The target is the BppU N-terminal domain-containing protein from Bacillales.

Target sequence: MTARNQNFVMYAGDTVEIEVPVANTDLTGVTIKWAMKRSVKGDNTLYRETPSGIEITDAAAGIFMIKLESIDTKDLIGSFYHEAELMDAIGNVSTIMTGTITIKPSGV

Starting nanobody, numbered sequentially: QVQLVESGGGLVQAGGSLRLSCVVSGSTIEDYLVGWYRQAPGKQRELVAAINQEGYKLYVDSVKGRFTISKDNAKKTVYLQMNSLKPEDTADYFCNLYLDEGGEDEVWGQGTQVTVSS

All structures and binding effects here are computed rather than measured, and may be mistaken.

## L33F and E106V

The binder's Leu33, in CDR1, rests on target Phe8 and Val9, while Glu106, in CDR3, forms a salt bridge with target Lys104. What is the verdict on L33F with E106V: tighter, looser or the same predicted binding?

Much looser. Phe33 touches the same residues as leucine, and Val106 has no steady partner. Losing the charge pair is a plausible cause, though the larger ring may contribute.

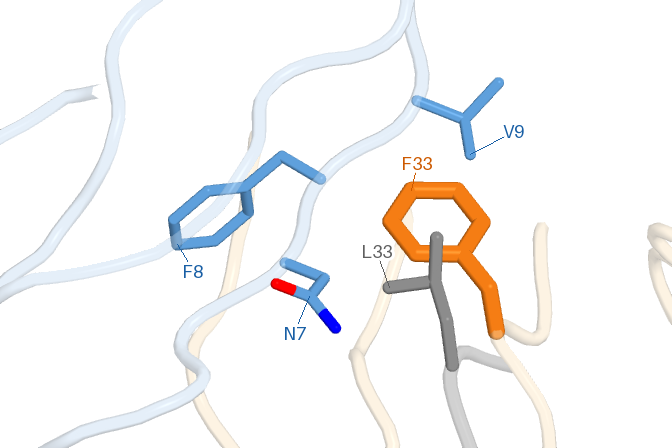
L33F beside target Asn7, Phe8 and Val9, with the old side chain gray, the new one orange and the target's residues blue. The close-ups each come from a single predicted structure, whose polar contacts are dashed; the discussion ignores those that don't recur across predictions.

## Y56T and L58F

In CDR2, Tyr56 covers target Gln6, Phe8, Val20, Pro21 and Met97, and Leu58 meets target Phe8, Val16 and Ile18. How does predicted binding shift, if at all, with Y56T and L58F?

It shifts sharply downward. No reliable bound structure emerges, so contacts cannot explain the loss. Reshaping two neighbours of target Phe8 may spoil the hydrophobic fit.

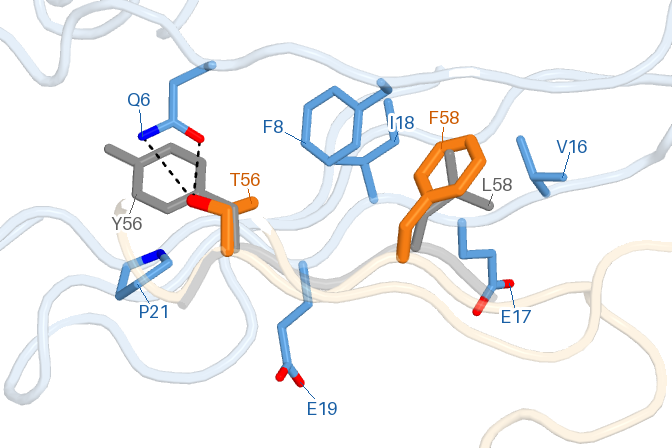
Y56T and L58F near target Gln6, Phe8, Val16, Ile18 and Pro21.

## N52A and E101P

Asn52, in CDR2, hydrogen-bonds to target Gln6 and touches Phe8. Glu101, in CDR3, only grazes target Asn5, Asn7 and Thr102. How does the N52A, E101P variant stack up against the parent?

Ahead of it in predicted binding, so it becomes the parent. Ala52 keeps the contact with target Phe8, and Pro101 settles against target Asn7. Proline may steady the loop, but either mutation could supply the gain.

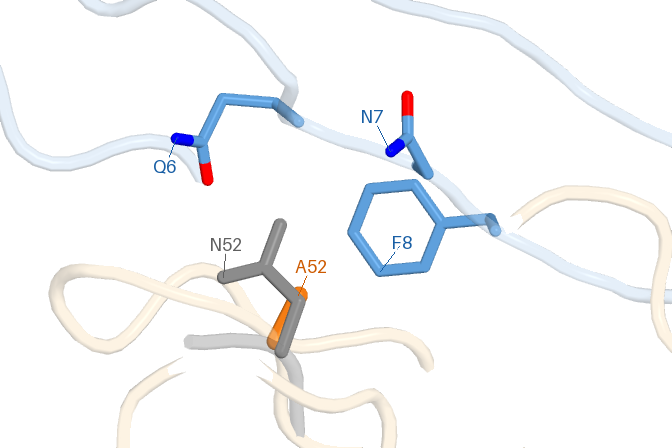
N52A beside target Gln6, Asn7 and Phe8.

## Y56V

CDR2's Tyr56 now spans target Ala3, Gln6, Phe8, Val20, Pro21 and Met97. Does the Y56V variant retain less predicted affinity than the parent?

No, it holds more, and Y56V is carried forward. Val56 gives up target Ala3 and Pro21 but keeps the rest, and binder Ala52 now reaches target Gln6. A compact hydrophobic side chain apparently suits this largely nonpolar patch, perhaps letting the loop sit closer.

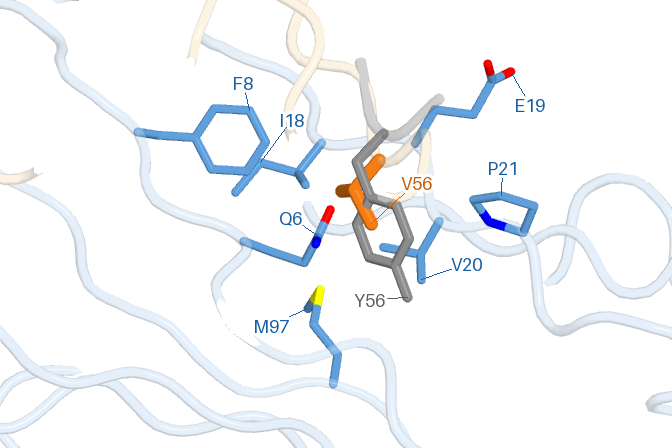
Y56V among target Gln6, Phe8, Val20, Pro21 and Met97.

## P101F and G103F

In CDR3, Pro101 lies against target Asn7, and its backbone hydrogen-bonds to target Thr102. The backbone of Gly103 bonds to target Lys104. Do P101F and G103F reduce predicted binding?

Yes, they reduce it. Phe103 reaches target Asn7, Phe8, Val9 and Thr102, but Phe101 makes no lasting contact and both backbone bonds disappear. The added packing probably fails to repay those losses.

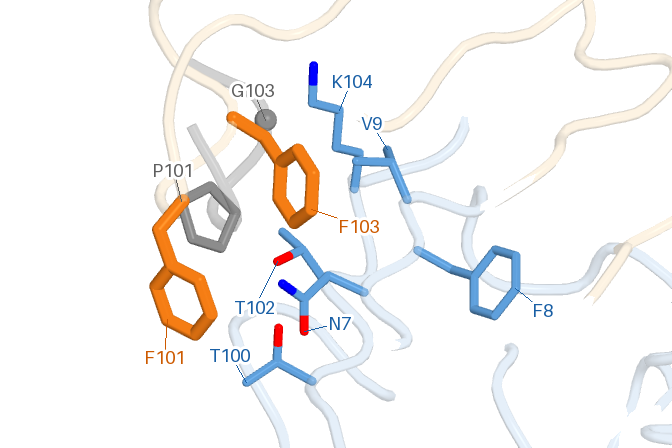
P101F and G103F near target Asn7, Phe8, Val9, Thr102 and Lys104.

## V56N and K57W

CDR2's Val56 sits on target Gln6, Phe8, Val20 and Met97, while Lys57 pairs its backbone with that of target Glu19. True or false: V56N with K57W makes a weaker binder.

True, it is predicted to be far weaker, with no dependable binding arrangement to inspect. Polar asparagine may be costly to bury in the hydrophobic patch, or tryptophan may disturb the backbone pairing.

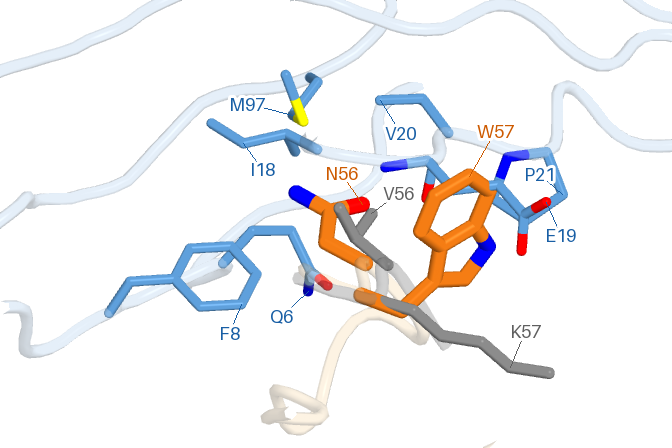
V56N and K57W laid onto the parent's pose, near target Phe8, Glu19, Val20 and Met97.

## Q53Y and G103N

Gln53, in CDR2, only brushes target Asn5 and Gln6, and CDR3's Gly103 has its backbone bond to target Lys104. With Q53Y and G103N, is predicted binding tighter, looser or the same?

Looser. Tyr53 remains peripheral, and Asn103 trades the backbone bond for contact with target Val9. Binder Tyr98 gains a hydrogen bond to target Lys104, but Pro101 lets go of target Asn7 and Thr102. A displaced CDR3 may be responsible, though Q53Y cannot be excluded.

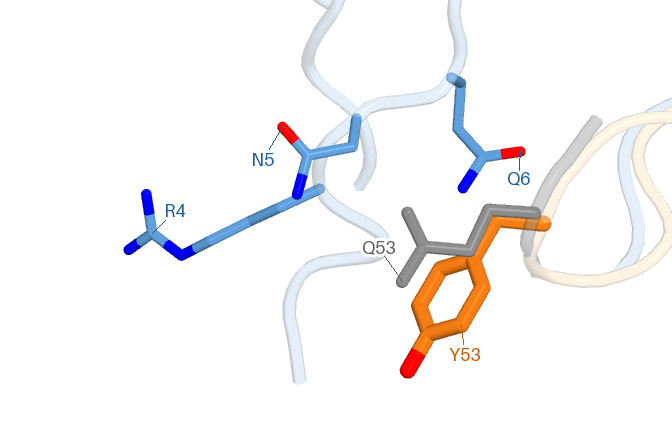
Q53Y beside target Arg4, Asn5 and Gln6.

## L33W and Y59I

CDR1's Leu33 contacts target Phe8 and Val9, and CDR2's Tyr59 pairs backbones with target Glu17. Which way, if any, do L33W and Y59I move predicted binding?

Far downward. Ile59 preserves the pairing, while Trp33 extends to target Asn7 and binder Pro101 loses its contacts. Tryptophan may crowd out the proline, although removing Tyr59 could also matter.

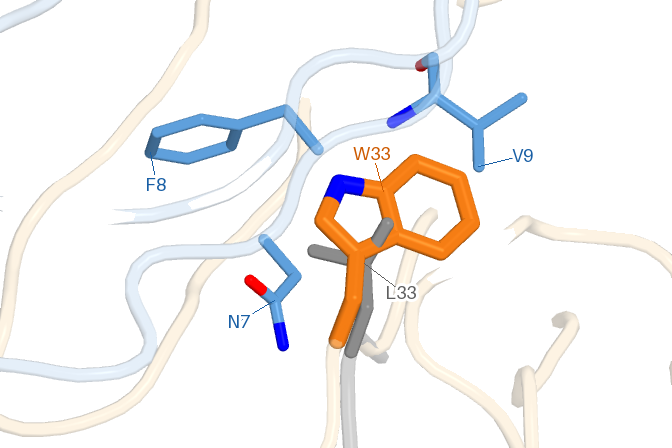
L33W beside target Asn7, Phe8 and Val9.

## G103Y

Gly103, in CDR3, engages target Lys104 through its backbone. Where does G103Y alone stand against the parent on predicted binding?

Behind it. Tyr103 keeps that bond, hydrogen-bonds to target Asn7 and touches Val9, yet binder Pro101 loses target Asn7 and Thr102. Those proline contacts vanish in every variant that replaces Gly103, suggesting that glycine allows a favorable loop shape.

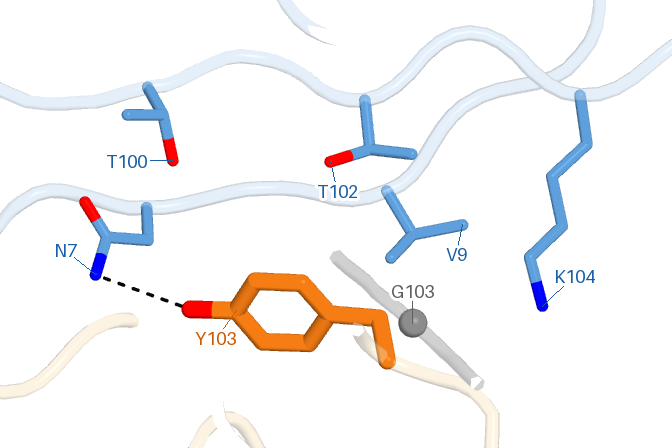
G103Y near target Asn7, Val9, Thr102 and Lys104.

## V56I and Y98W

CDR2's Val56 touches target Gln6, Phe8, Val20 and Met97, and CDR3's Tyr98 leans on target Val9. Does the V56I, Y98W variant retain less affinity than the parent?

Yes, it is predicted to retain much less. Ile56 keeps valine's partners. Trp98 adds contact with target Lys104, whose salt bridge to binder Glu106 breaks. The large ring may interfere with that pair, but isoleucine could also fit less well.

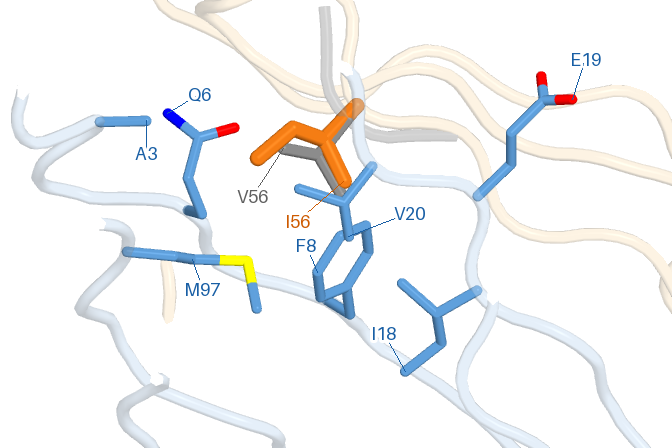
V56I among target Gln6, Phe8, Val20 and Met97.

## L58Q

Leu58, in CDR2, nestles against target Phe8, Val16 and Ile18. Does L58Q reduce predicted binding?

Yes, it does. Gln58 retains only target Phe8, and the binder's framework Leu47 loses target Met10. A polar amide is probably a poor substitute for leucine on this nonpolar surface.

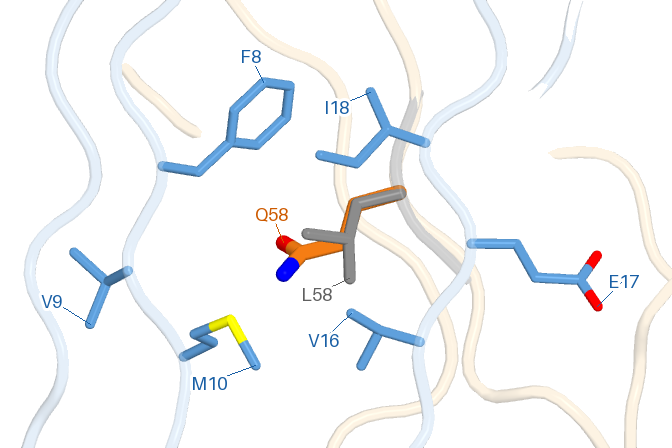
L58Q near target Phe8, Met10, Val16 and Ile18.

## Q53H and G55N

In CDR2, Gln53 skims target Asn5 and Gln6, and Gly55 lightly touches target Gln6, Glu19 and Pro21. True or false: Q53H with G55N weakens the binder.

False; predicted binding barely shifts, and the parent stays. The backbone of His53 gains a hydrogen bond to target Gln6, while binder Ala52 and Glu54 lose their hold on that residue. Asn55 stays marginal. The gains and losses may roughly cancel.

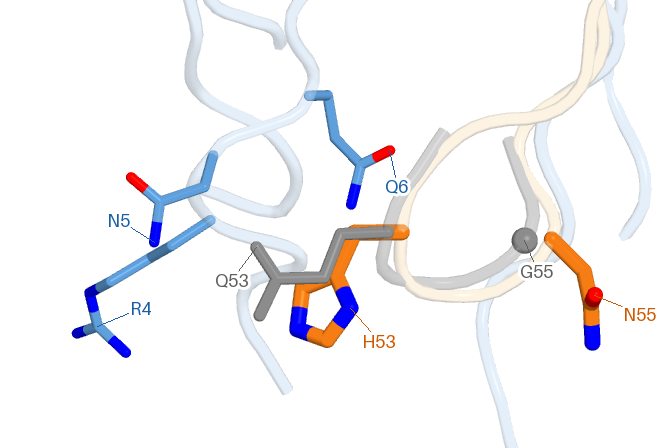
Q53H and G55N with target Arg4, Asn5 and Gln6.

## Y59K

CDR2's Tyr59 makes a backbone-to-backbone hydrogen bond with target Glu17. What is the verdict on Y59K: tighter, looser or unchanged predicted binding?

Looser. Lys59 keeps the bond, so its own contacts do not explain the result. Elsewhere, binder Leu47 loses target Met10 and the contacts around target Gln6 rearrange, hinting at an indirect effect.

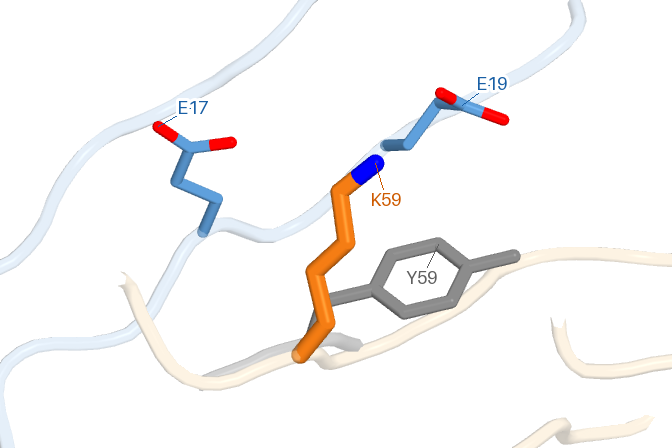
Y59K beside target Glu17 and Glu19.

## A52R and E54D

In CDR2, Ala52 sits against target Gln6 and Phe8. Glu54 touches target Ala3 and Gln6, bonding to the latter through its backbone. How does predicted binding respond to A52R with E54D?

It drops steeply, leaving no trustworthy model of the complex. Arginine may be too large for alanine's space, though the shorter Asp54 may share the blame.

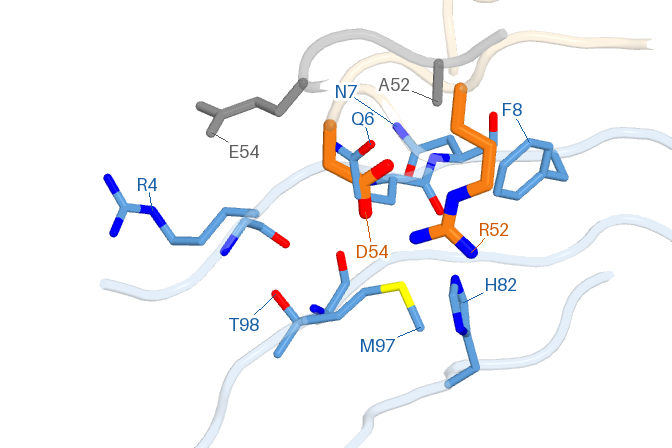
A52R and E54D laid onto the parent's pose, near target Ala3, Gln6, Phe8 and Met97.

## A52L and L58Y

CDR2's Ala52 meets target Gln6 and Phe8, and Leu58 meets target Phe8, Val16 and Ile18. How does the A52L, L58Y variant compare with the parent?

Far behind it in predicted binding. Its placement is too uncertain to read contacts from, but enlarging both side chains plausibly overfills the space around target Phe8.

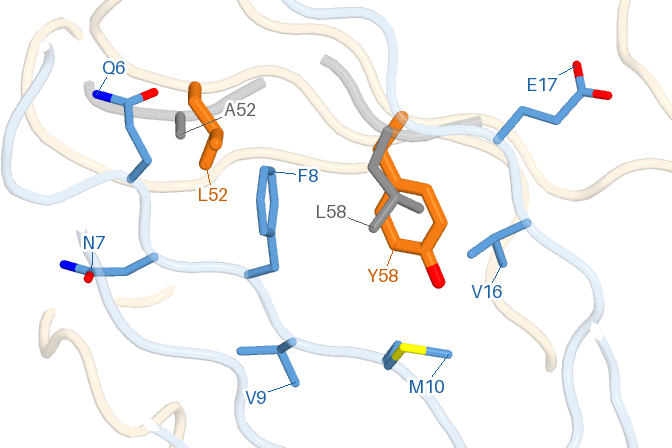
A52L and L58Y near target Gln6, Phe8, Met10 and Val16.

## Q53S and G102Y

CDR2's Gln53 has only glancing contact with target Asn5 and Gln6, as does CDR3's Gly102 with target Thr102. Does the Q53S, G102Y variant retain less predicted affinity than the parent?

No, it holds more, and both mutations are kept. Ser53 hydrogen-bonds to target Gln6 and the backbone of Asn5. Tyr102 reaches target Ser79, and the backbone bond of Pro101 moves from target Thr102 to Thr100. The short hydroxyl side chain and the added ring may both help, but their effects cannot be separated.

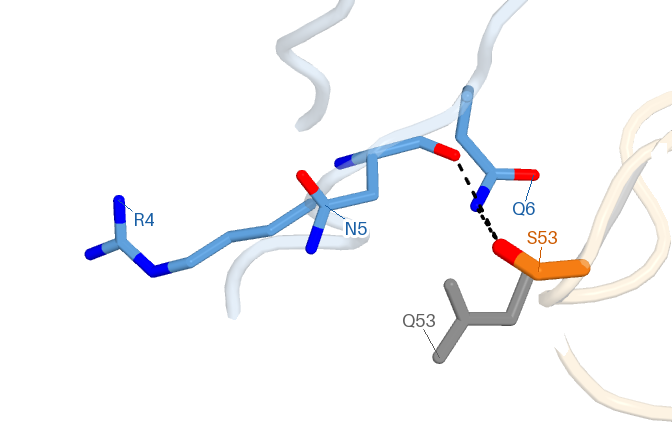
Q53S beside target Arg4, Asn5 and Gln6.

## What the target wants

The best design carries N52A, Q53S, Y56V, E101P and G102Y. It is predicted to bind far better than the start, with a confidently modelled interface.

Final sequence: QVQLVESGGGLVQAGGSLRLSCVVSGSTIEDYLVGWYRQAPGKQRELVAAIASEGVKLYVDSVKGRFTISKDNAKKTVYLQMNSLKPEDTADYFCNLYLDPYGEDEVWGQGTQVTVSS

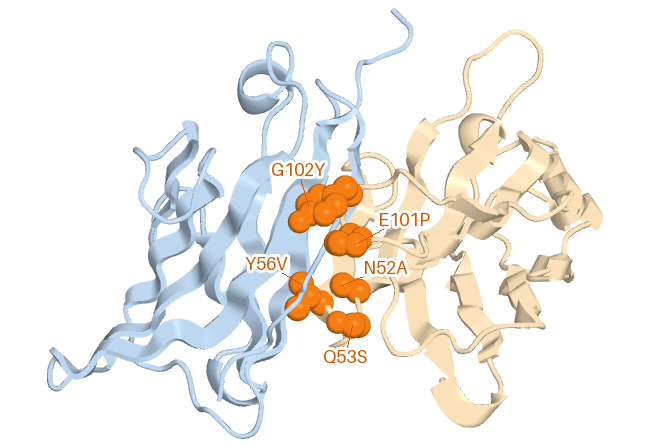
The final complex, with the target pale blue, the binder pale orange and side chains that differ from the start as orange spheres.

The predictions favor a CDR2 that fits modest hydrophobic side chains around target Phe8. Single mutations support valine over tyrosine at binder position 56, leucine over glutamine at 58 and tyrosine over lysine at 59. Small Ala52 and hydrogen-bonding Ser53 have support only from paired mutations. Alongside, the backbones of binder Lys57, Tyr59 and Asp61 pair with target Glu19, Glu17 and Thr15.

In CDR3, the favored arrangement has a rigid Pro101 against target Asn7, an aromatic Tyr102 and glycine at 103, with acidic Glu106 facing target Lys104. Of these, only the glycine is tested in isolation.

The predictions argue against replacing binder Gly103 or making Leu58 polar. Less certainly, because the evidence comes from pairs, they disfavor polar residues at binder position 56, bulky ones at 52, aromatic rings at 33 or 58, and losing the salt bridge to target Lys104.